The surface covered here belongs to a FLYWCH-type domain-containing protein from aphids (Aphidinae). It runs from a strand along an extended loop of proline, histidine, tyrosine and leucine side chains to a lysine-rich helix. A 67-residue minibinder meets it mainly through the binder's third and fourth helices.

Target sequence: MEIVKTNNGGNKICFNGHMYVIKHLGKNKITWCCMKASFLKCTGTMYTELQHDNPVEKNPHYHLPDKEEIKVTKCIQKMKDQVTSSRMINPVEIFTENVSQIETATKDRMPTEDPVKRMLRRQRSKNCPINSTMIEARR

Starting binder: DMLRKLIYRMAELDPDIIYEIAKKLSKEEKKELMFEINKIVAEDEDISDETYKKLQRLLKILAEFMQ

Structure prediction before any mutation:
């Protein structure tokens, strides 16, 4: 499962090969609806927390996942696994290496470099006690 | 599992028969099938174009009865 933000500050997310846009930004959760809702009359819907954690699918999509979006999702998960398994490989290197290995059609669907790098840094920070200690020390 | 076996069997049926089955399913049963169909495709990196099209047809028929 992968959550990928657009350059517009995360108004688009990919989950299990489907693309979503924000329908409602609530106090404690975000409601996402299928990006193709109007065009395909699809009622696919999903909830997440405000940090885009804990996705819960609410209604199924009326169309299958896009094969290229599935490849994007898997590529991003591989990057997350790499950044979690090694603290020494920087996110720029992880992004560049994984994108170089995918087909042009999949590259056209990939998020841009900056959102992905921020996602990878965030993934690493969750598991790094040094960041927590540094924040406390600066107070 | 039994749900995936059912889905593959339904996907092979004539569309007219699928329509009749879909009419008799509850909305919750249709949702369960539609979630599993999407999951099959999302999990199978090597799904054939033939299987993908059959599942797509089945999904569209089920979706018509969700309105």
């Amino acid at each position: 499962m992968e959550i990928v933000k657009t350059n517009n500050g995360g108004n688009k997310i990919c989950f299990n090969g489907h693309m979503y846009v924000i329908k409602h930004l609530g106090k404690n959760k975000i409601t996402w609806c299928c990006m193709k809702a109007s065009f395909l009359k699809c009622t696919g819907t999903m909830y997440t927390e405000l940090q885009h954690d804990n996705p819960v699918e609410k209604n199924p999509h009326y169309h299958l996942p896009d094969k290229e979006e599935i490849k994007v999702t898997k590529c991003i998960q591989k990057m997350k696994d790499q950044v979690t398994s090694s603290r020494m490989i920087n996110p720029v290197e992880i992004f560049t290496e994984n994108v170089s290995q995918i087909e042009t059609a999949t590259k056209d669907r990939m998020p841009t470099e900056d959102p992905v790098k921020r996602m990878l840094r965030r993934q690493r920070s969750k598991n790094c006690p040094i960041n927590s200690t540094m924040i406390e020390a600066r107070r | 599992d039994m749900l995936r076996k059912l889905i593959y069997r339904m996907a092979e049926l004539d569309p007219d028969i699928i329509y009749e089955i879909a009419k008799k399913l509850s909305k919750e049963e249709k949702k369960e099938l539609m979630f599993e169909i999407n999951k099959i495709v999302a999990e199978d990196e090597d799904i054939s174009d033939e299987t993908y099209k059959k599942l797509q047809r089945l999904l569209k028929i089920l979706a018509e009865f969700m309105q």

Every structure and binding outcome below is a computed prediction, not a measurement. Each mutant is made from, and compared with, the working design, meaning the best one so far.

## Mutant 1: E45P

Q: Which better describes E45P: a stronger predicted binder than the starting design, or a weaker one?

A: A stronger one. In the loop after binder helix 3, Glu45 forms a salt bridge with target Lys74. Proline gives that up but rests against Lys67, Ile70, Lys71 and Lys74 of the target helix, while binder Asp46 gains a salt bridge to Lys71. The rigid ring probably suits the isoleucine and the lysines' hydrocarbon stems. E45P is carried forward.

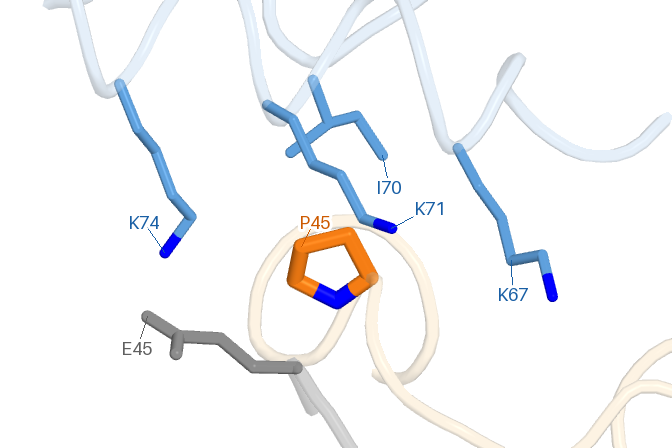
E45P, with the old side chain gray, the new one orange, and target Lys67, Ile70, Lys71 and Lys74 blue. Only one of the repeated predictions is pictured each time, with dashes for its possible hydrogen bonds; the text goes by what most predictions agree on, which may be fewer bonds.

## Mutant 2: N38T+A42W

Q: Would N38T+A42W be a step backward for this binder?

A: No, it is a predicted step forward. On binder helix 3, Thr38 loses asparagine's hydrogen bonds to target His18 and the His61 backbone, keeping contact with Pro65. Where binder Ala42 meets only target Asn16, tryptophan also reaches Gly17, Ile70, Thr73 and Lys74, with a backbone hydrogen bond to Lys74. Its broad ring plausibly outweighs the lost bonds, though neither change is tested alone. Both join the working design.

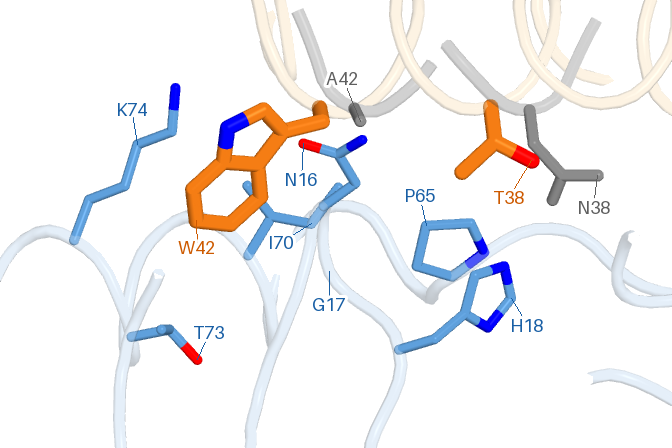
N38T+A42W beside target Asn16, Gly17, His18, Pro65, Ile70, Thr73 and Lys74.

## Mutant 3: D46N

Q: Would D46N hurt the binder's grip on the target?

A: Yes, it is predicted to weaken binding. Asp46 in the binder loop forms a salt bridge with target Lys71, which the neutral asparagine only grazes here. Binder Pro45 also loses target Ile70. The loop may need a firm polar link to stay seated.

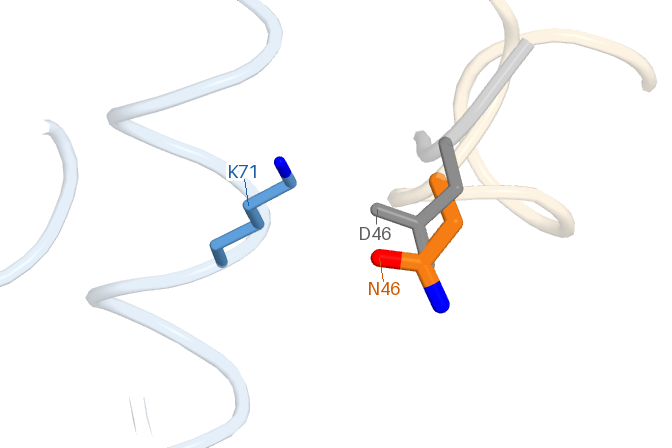
D46N beside target Lys71.

## Mutant 4: L55F

Q: Is L55F predicted to bind more strongly than the working design, or more weakly?

A: Neither; it comes out about the same. Leucine and phenylalanine at this position on binder helix 4 both just brush target Leu64, so the extra bulk seems to find little use. The change is not kept.

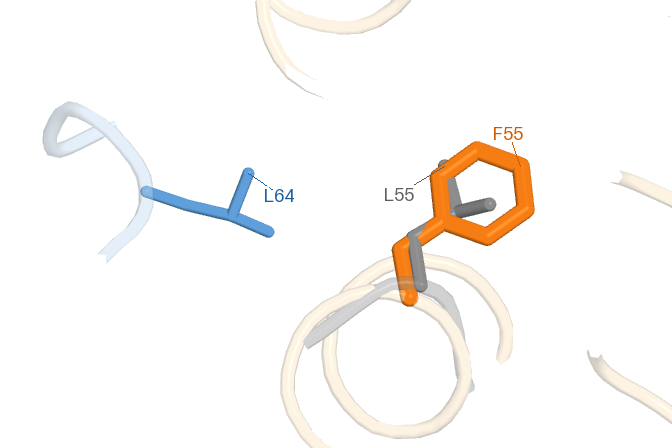
L55F beside target Leu64.

## Mutant 5: E43N

Q: Would E43N set the binder back?

A: No, the prediction is more like standing still. Glu43 on binder helix 3 hardly reaches target Lys74, and the same goes for asparagine, so removing the charge breaks no salt bridge. The working design keeps Glu43.

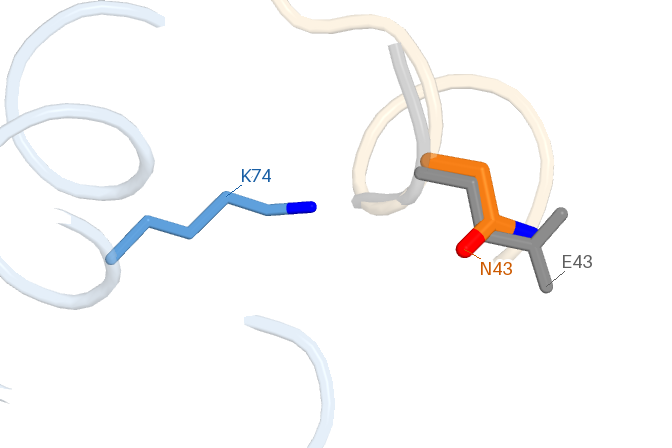
E43N beside target Lys74.

## Mutant 6: D44N+D46N

Q: Would D44N+D46N loosen the binder's hold?

A: No, predicted binding holds steady. Binder loop position 44 has no lasting target contact either way, and Asn46 replaces the salt bridge to target Lys71 with a hydrogen bond. Compared with D46N alone, this suggests that a neutral link can suffice, though the contacts do not explain why it forms only here. Neither change is kept.

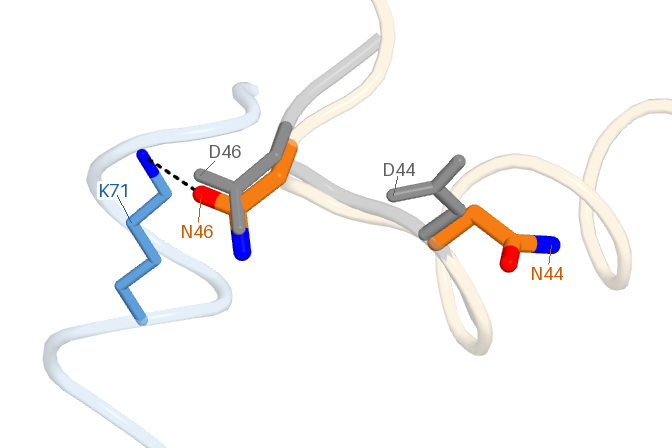
D44N+D46N with target Lys71.

## Mutant 7: I47F+L55F

Q: Does I47F+L55F make a stronger binder than the working design, or a weaker one?

A: A weaker one, by prediction. The backbone of binder loop residue Ile47 hydrogen-bonds to target Lys67, whereas Phe47 makes no stable contact here. Binder Trp42 also loses target Thr73 and its bond to Lys74. Because L55F alone is neutral and still only skims target Leu64, suspicion falls on I47F or the combination.

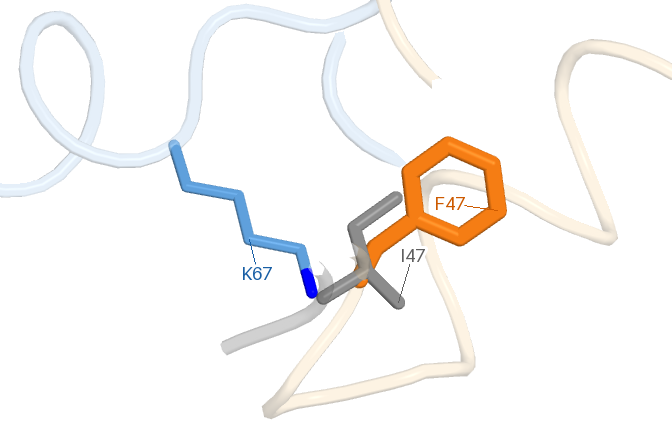
I47F beside target Lys67.

## Mutant 8: S48N+Y52I

Q: Would S48N+Y52I be a step backward?

A: Yes, modelled binding worsens. Tyr52 on binder helix 4 lies against target Leu64 and Lys67 and hydrogen-bonds to the Pro65 backbone. The shorter isoleucine has no hydroxyl and scarcely reaches Leu64. Binder loop position 48 loses only a faint touch on target Lys67, so the missing tyrosine is the likelier cause.

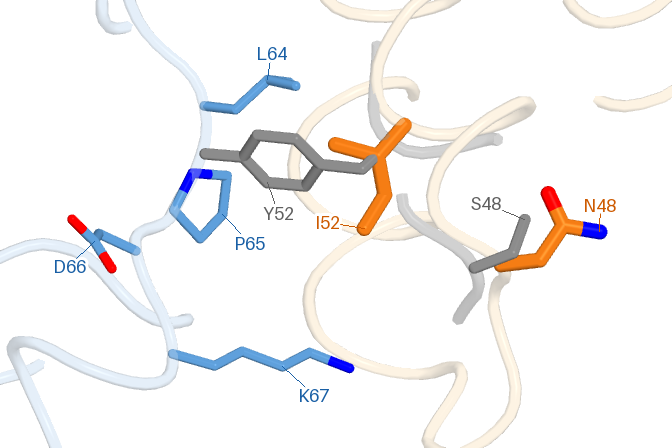
S48N+Y52I beside target Leu64, Pro65, Asp66 and Lys67.

## Mutant 9: L55A+Q56E

Q: Would L55A+Q56E hurt the binder's grip?

A: Yes, weaker binding is expected. On binder helix 4, position 55 stays marginal, while Glu56 keeps glutamine's contact with target Leu64 and adds a hydrogen bond to its backbone. However, binder Trp42 shifts from target Thr73 and Lys74 toward Pro65 and Lys67. That shift may cost more than the bond gains, but neither change can be singled out.

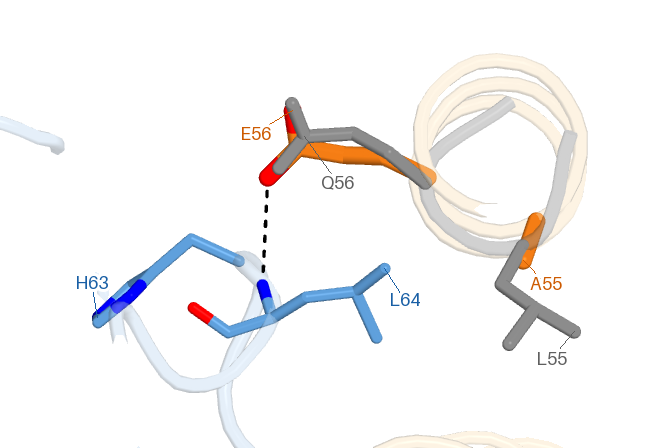
L55A+Q56E beside target His63 and Leu64.

## Mutant 10: M34L+I47F

Q: Which better describes M34L+I47F: stronger than the working design, or weaker?

A: Weaker, as computed. Met34 on binder helix 3 spans target Pro60 and Tyr62, but the shorter, branched leucine reaches only Pro60. Binder Phe47 retains the backbone bond to target Lys67 this time. Losing Tyr62 may matter, although I47F also appears in the weaker Mutant 7.

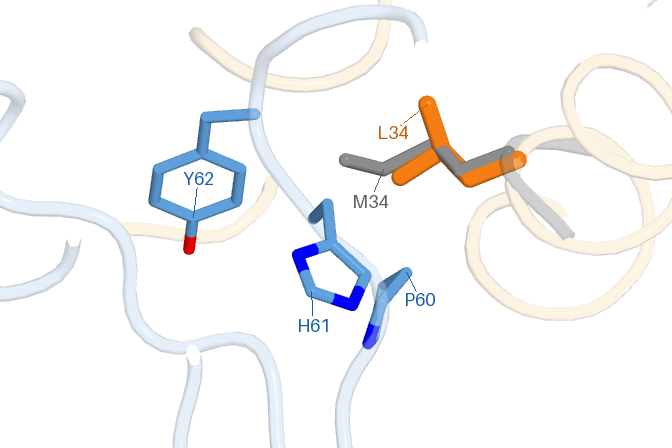
M34L beside target Pro60, His61 and Tyr62.

## Mutant 11: F35K+W42Y

Q: Would F35K+W42Y be a setback?

A: Yes, predicted binding falls. On binder helix 3, Phe35 covers target Glu57, Asn59 and Pro60. Lysine loses Asn59 but hydrogen-bonds to the target backbone at Glu57 and Lys58. Binder Tyr42 keeps most of tryptophan's contacts, dropping target Thr73 and gaining a bond to Glu2. The new polar bonds, which compete with water, may not repay the lost aromatic surface.

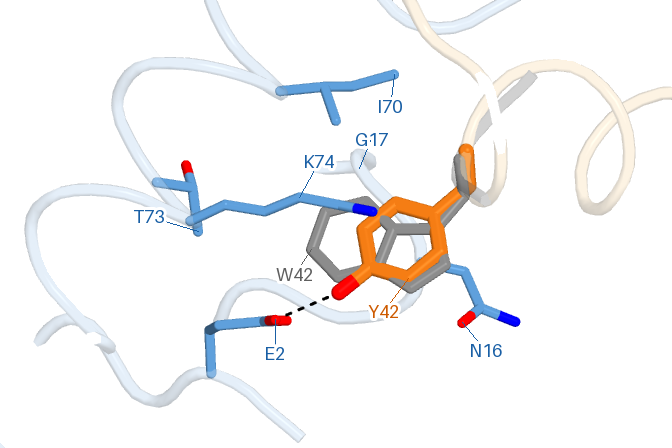
W42Y beside target Glu2, Asn16, Gly17, Ile70, Thr73 and Lys74.

## Mutant 12: F35E+I47Q

Q: Would F35E+I47Q weaken the hold on the target?

A: Yes, and the predicted loss is large. Binder Glu35 gives up phenylalanine's packing on the target strand and puts a negative charge near target Glu57. Binder Gln47 preserves the backbone bond to target Lys67. Repulsion plus lost packing is the likeliest explanation, though the changes are not separated.

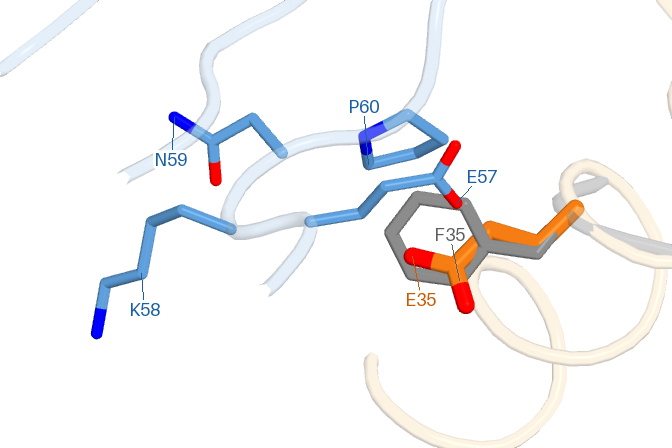
F35E beside target Glu57, Lys58, Asn59 and Pro60.

## Mutant 13: I18L

Q: Is I18L a stronger binder than the working design, or a weaker one?

A: Neither; it is predicted to bind equivalently. On binder helix 2, neither residue makes a lasting target contact, so swapping similar hydrophobic side chains probably matters little. Binder Ile18 stays.

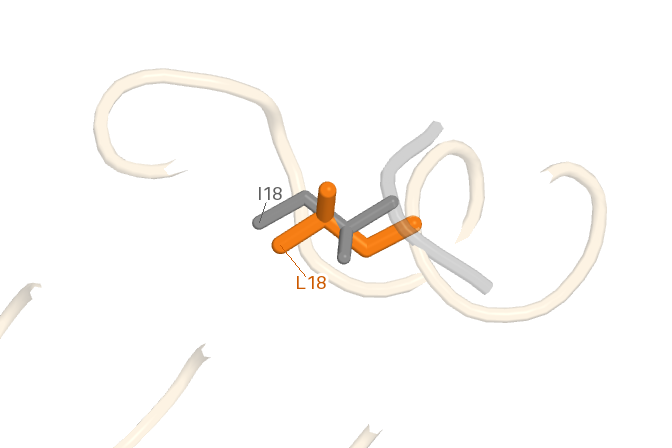
I18L, with no target residue near enough to draw.

## Mutant 14: I37A+V41L

Q: Would I37A+V41L be a step backward?

A: Yes, a large one in the prediction. On binder helix 3, Val41 rests on target Leu64 and Ile37 grazes it. The mutant cannot be placed reliably on the target, so there are no new contacts to interpret. Leucine might crowd the interface, or alanine might remove support within the binder.

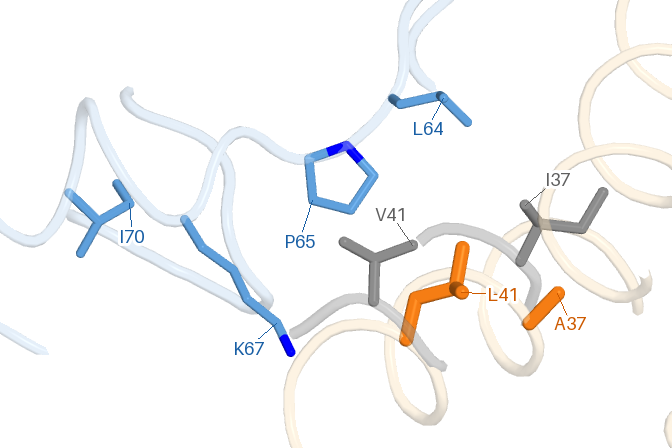
I37A+V41L with target Leu64, Pro65, Lys67 and Ile70.

## Mutant 15: Y52F+L55I

Q: Would Y52F+L55I hurt the binder's grip?

A: Yes, modelled binding is far weaker. Binder Phe52 keeps target Leu64 but loses Lys67 and, lacking a hydroxyl, the bond to the Pro65 backbone. Binder Ile55 now presses on Leu64, while binder Trp42 slips off target Thr73 and Lys74. Together with Mutant 8, this suggests that the tyrosine's hydroxyl matters, although Tyr52 is never changed alone.

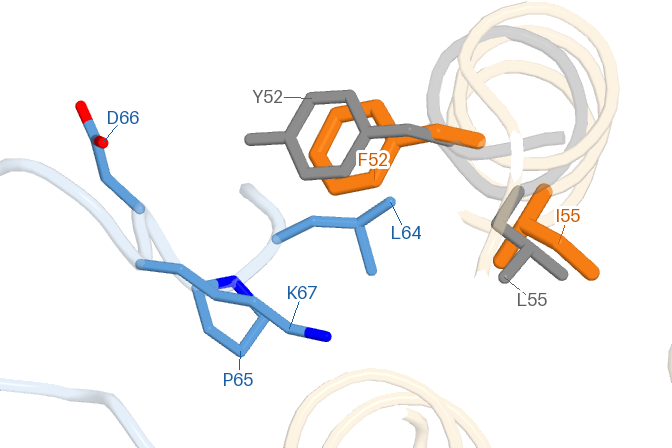
Y52F+L55I beside target Leu64, Pro65, Asp66 and Lys67.

## Mutant 16: D1S+T38Y

Q: Which better describes D1S+T38Y: stronger than the working design, or weaker?

A: Stronger, as computed. Binder Thr38 meets only target Pro65. Tyrosine also reaches Asn16, His18 and His61, restoring the hydrogen bond to the His61 backbone seen with the original asparagine. Binder Lys39 gains target Asn16, and binder Trp42 gains target Val4. Binder position 1 has no steady target contact before or after, so the ring is the more plausible source of the gain. Both changes are carried forward.

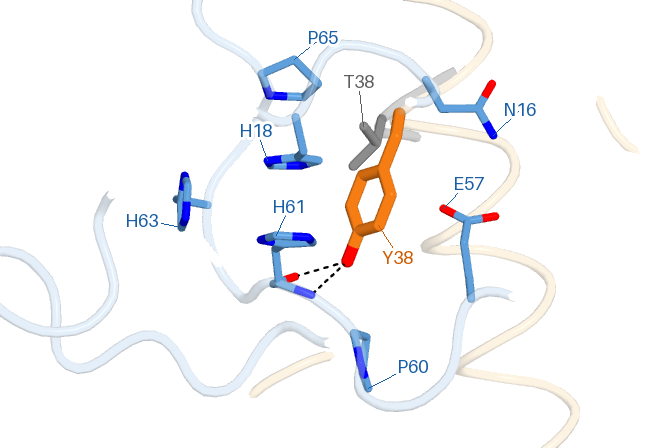
T38Y beside target Asn16, His18, Glu57, Pro60, His61, His63 and Pro65.

## Mutant 17: Q56F

Q: Would Q56F set the binder back?

A: Yes, predicted binding worsens sharply. Glutamine and phenylalanine on binder helix 4 both lie against target Leu64, so the local contacts do not explain the drop. Among other shifts, binder Tyr38 loses target Asn16, and binder Trp42 loses target Val4 and Thr73. The bulky ring may alter how the whole binder sits.

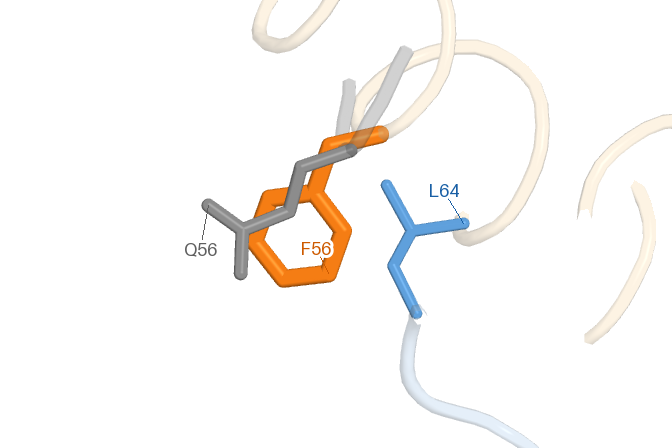
Q56F beside target Leu64.

## Mutant 18: V41L+Q56I

Q: Would V41L+Q56I loosen the binder's hold?

A: Yes, it is predicted to loosen it greatly. In the working design, binder Val41 and Gln56 meet target Pro65 and Leu64 respectively. The mutant has no trustworthy modelled placement, as with the other mutant containing V41L. This hints at limited room at binder position 41, though each case includes a second change.

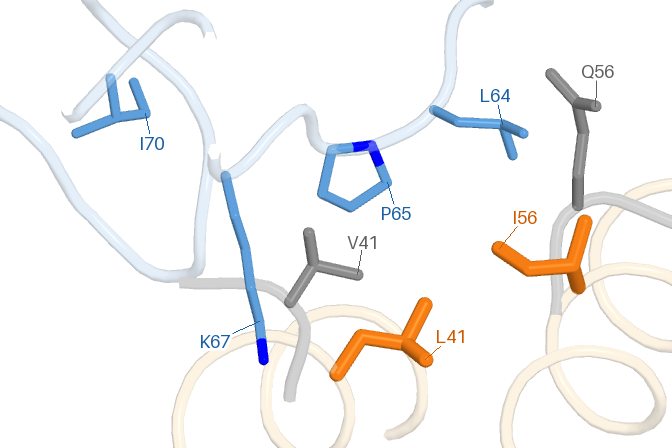
V41L+Q56I with target Leu64, Pro65, Lys67 and Ile70.

## The final design

The best design overall is Mutant 16, which differs from the start by D1S+N38Y+A42W+E45P. It is predicted to bind far better than the starting binder, and its interface is modelled with confidence.

Final binder: SMLRKLIYRMAELDPDIIYEIAKKLSKEEKKELMFEIYKIVWEDPDISDETYKKLQRLLKILAEFMQ

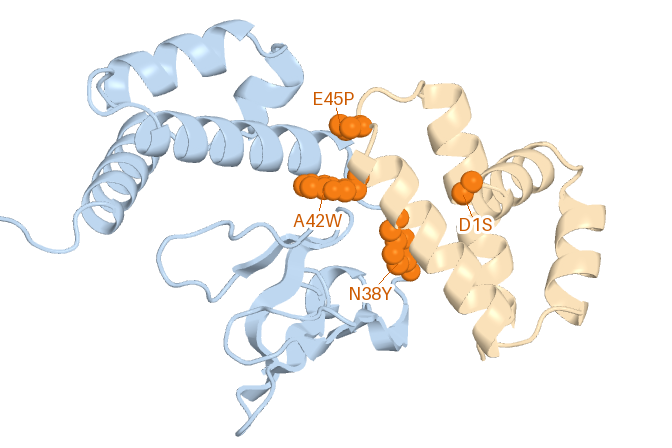
The final complex, with the target pale blue, the binder pale orange, and side chains that differ from the start as orange spheres.

## What this target wants

On binder helix 3, the predictions favor broad aromatic side chains: Phe35 over target Glu57 and Pro60, Tyr38 against target His18, His61 and Pro65, and Trp42 spanning from target Asn16 to the helix bearing Ile70 and Lys74. In the following binder loop, they favor proline at 45 and a residue at 46 that keeps a polar link to target Lys71, as aspartate does.

Along the target's extended loop, they favor keeping the binder's long Met34, compact Val41, hydrogen-bonding Tyr52 and flexible Gln56, though much of that evidence comes from paired changes. Binder Lys31, Asp49, Leu59, Ala63 and Met66 also line the interface but are never varied.

The predictions argue against a negative charge at binder position 35, phenylalanine at 47 or 56, leucine at 41, and removal of the hydroxyl at 52. Overall, they favor wider packing that preserves hydrogen bonds to the target's loop backbone, and they give little reason to trade aromatic contact for extra polar bonds.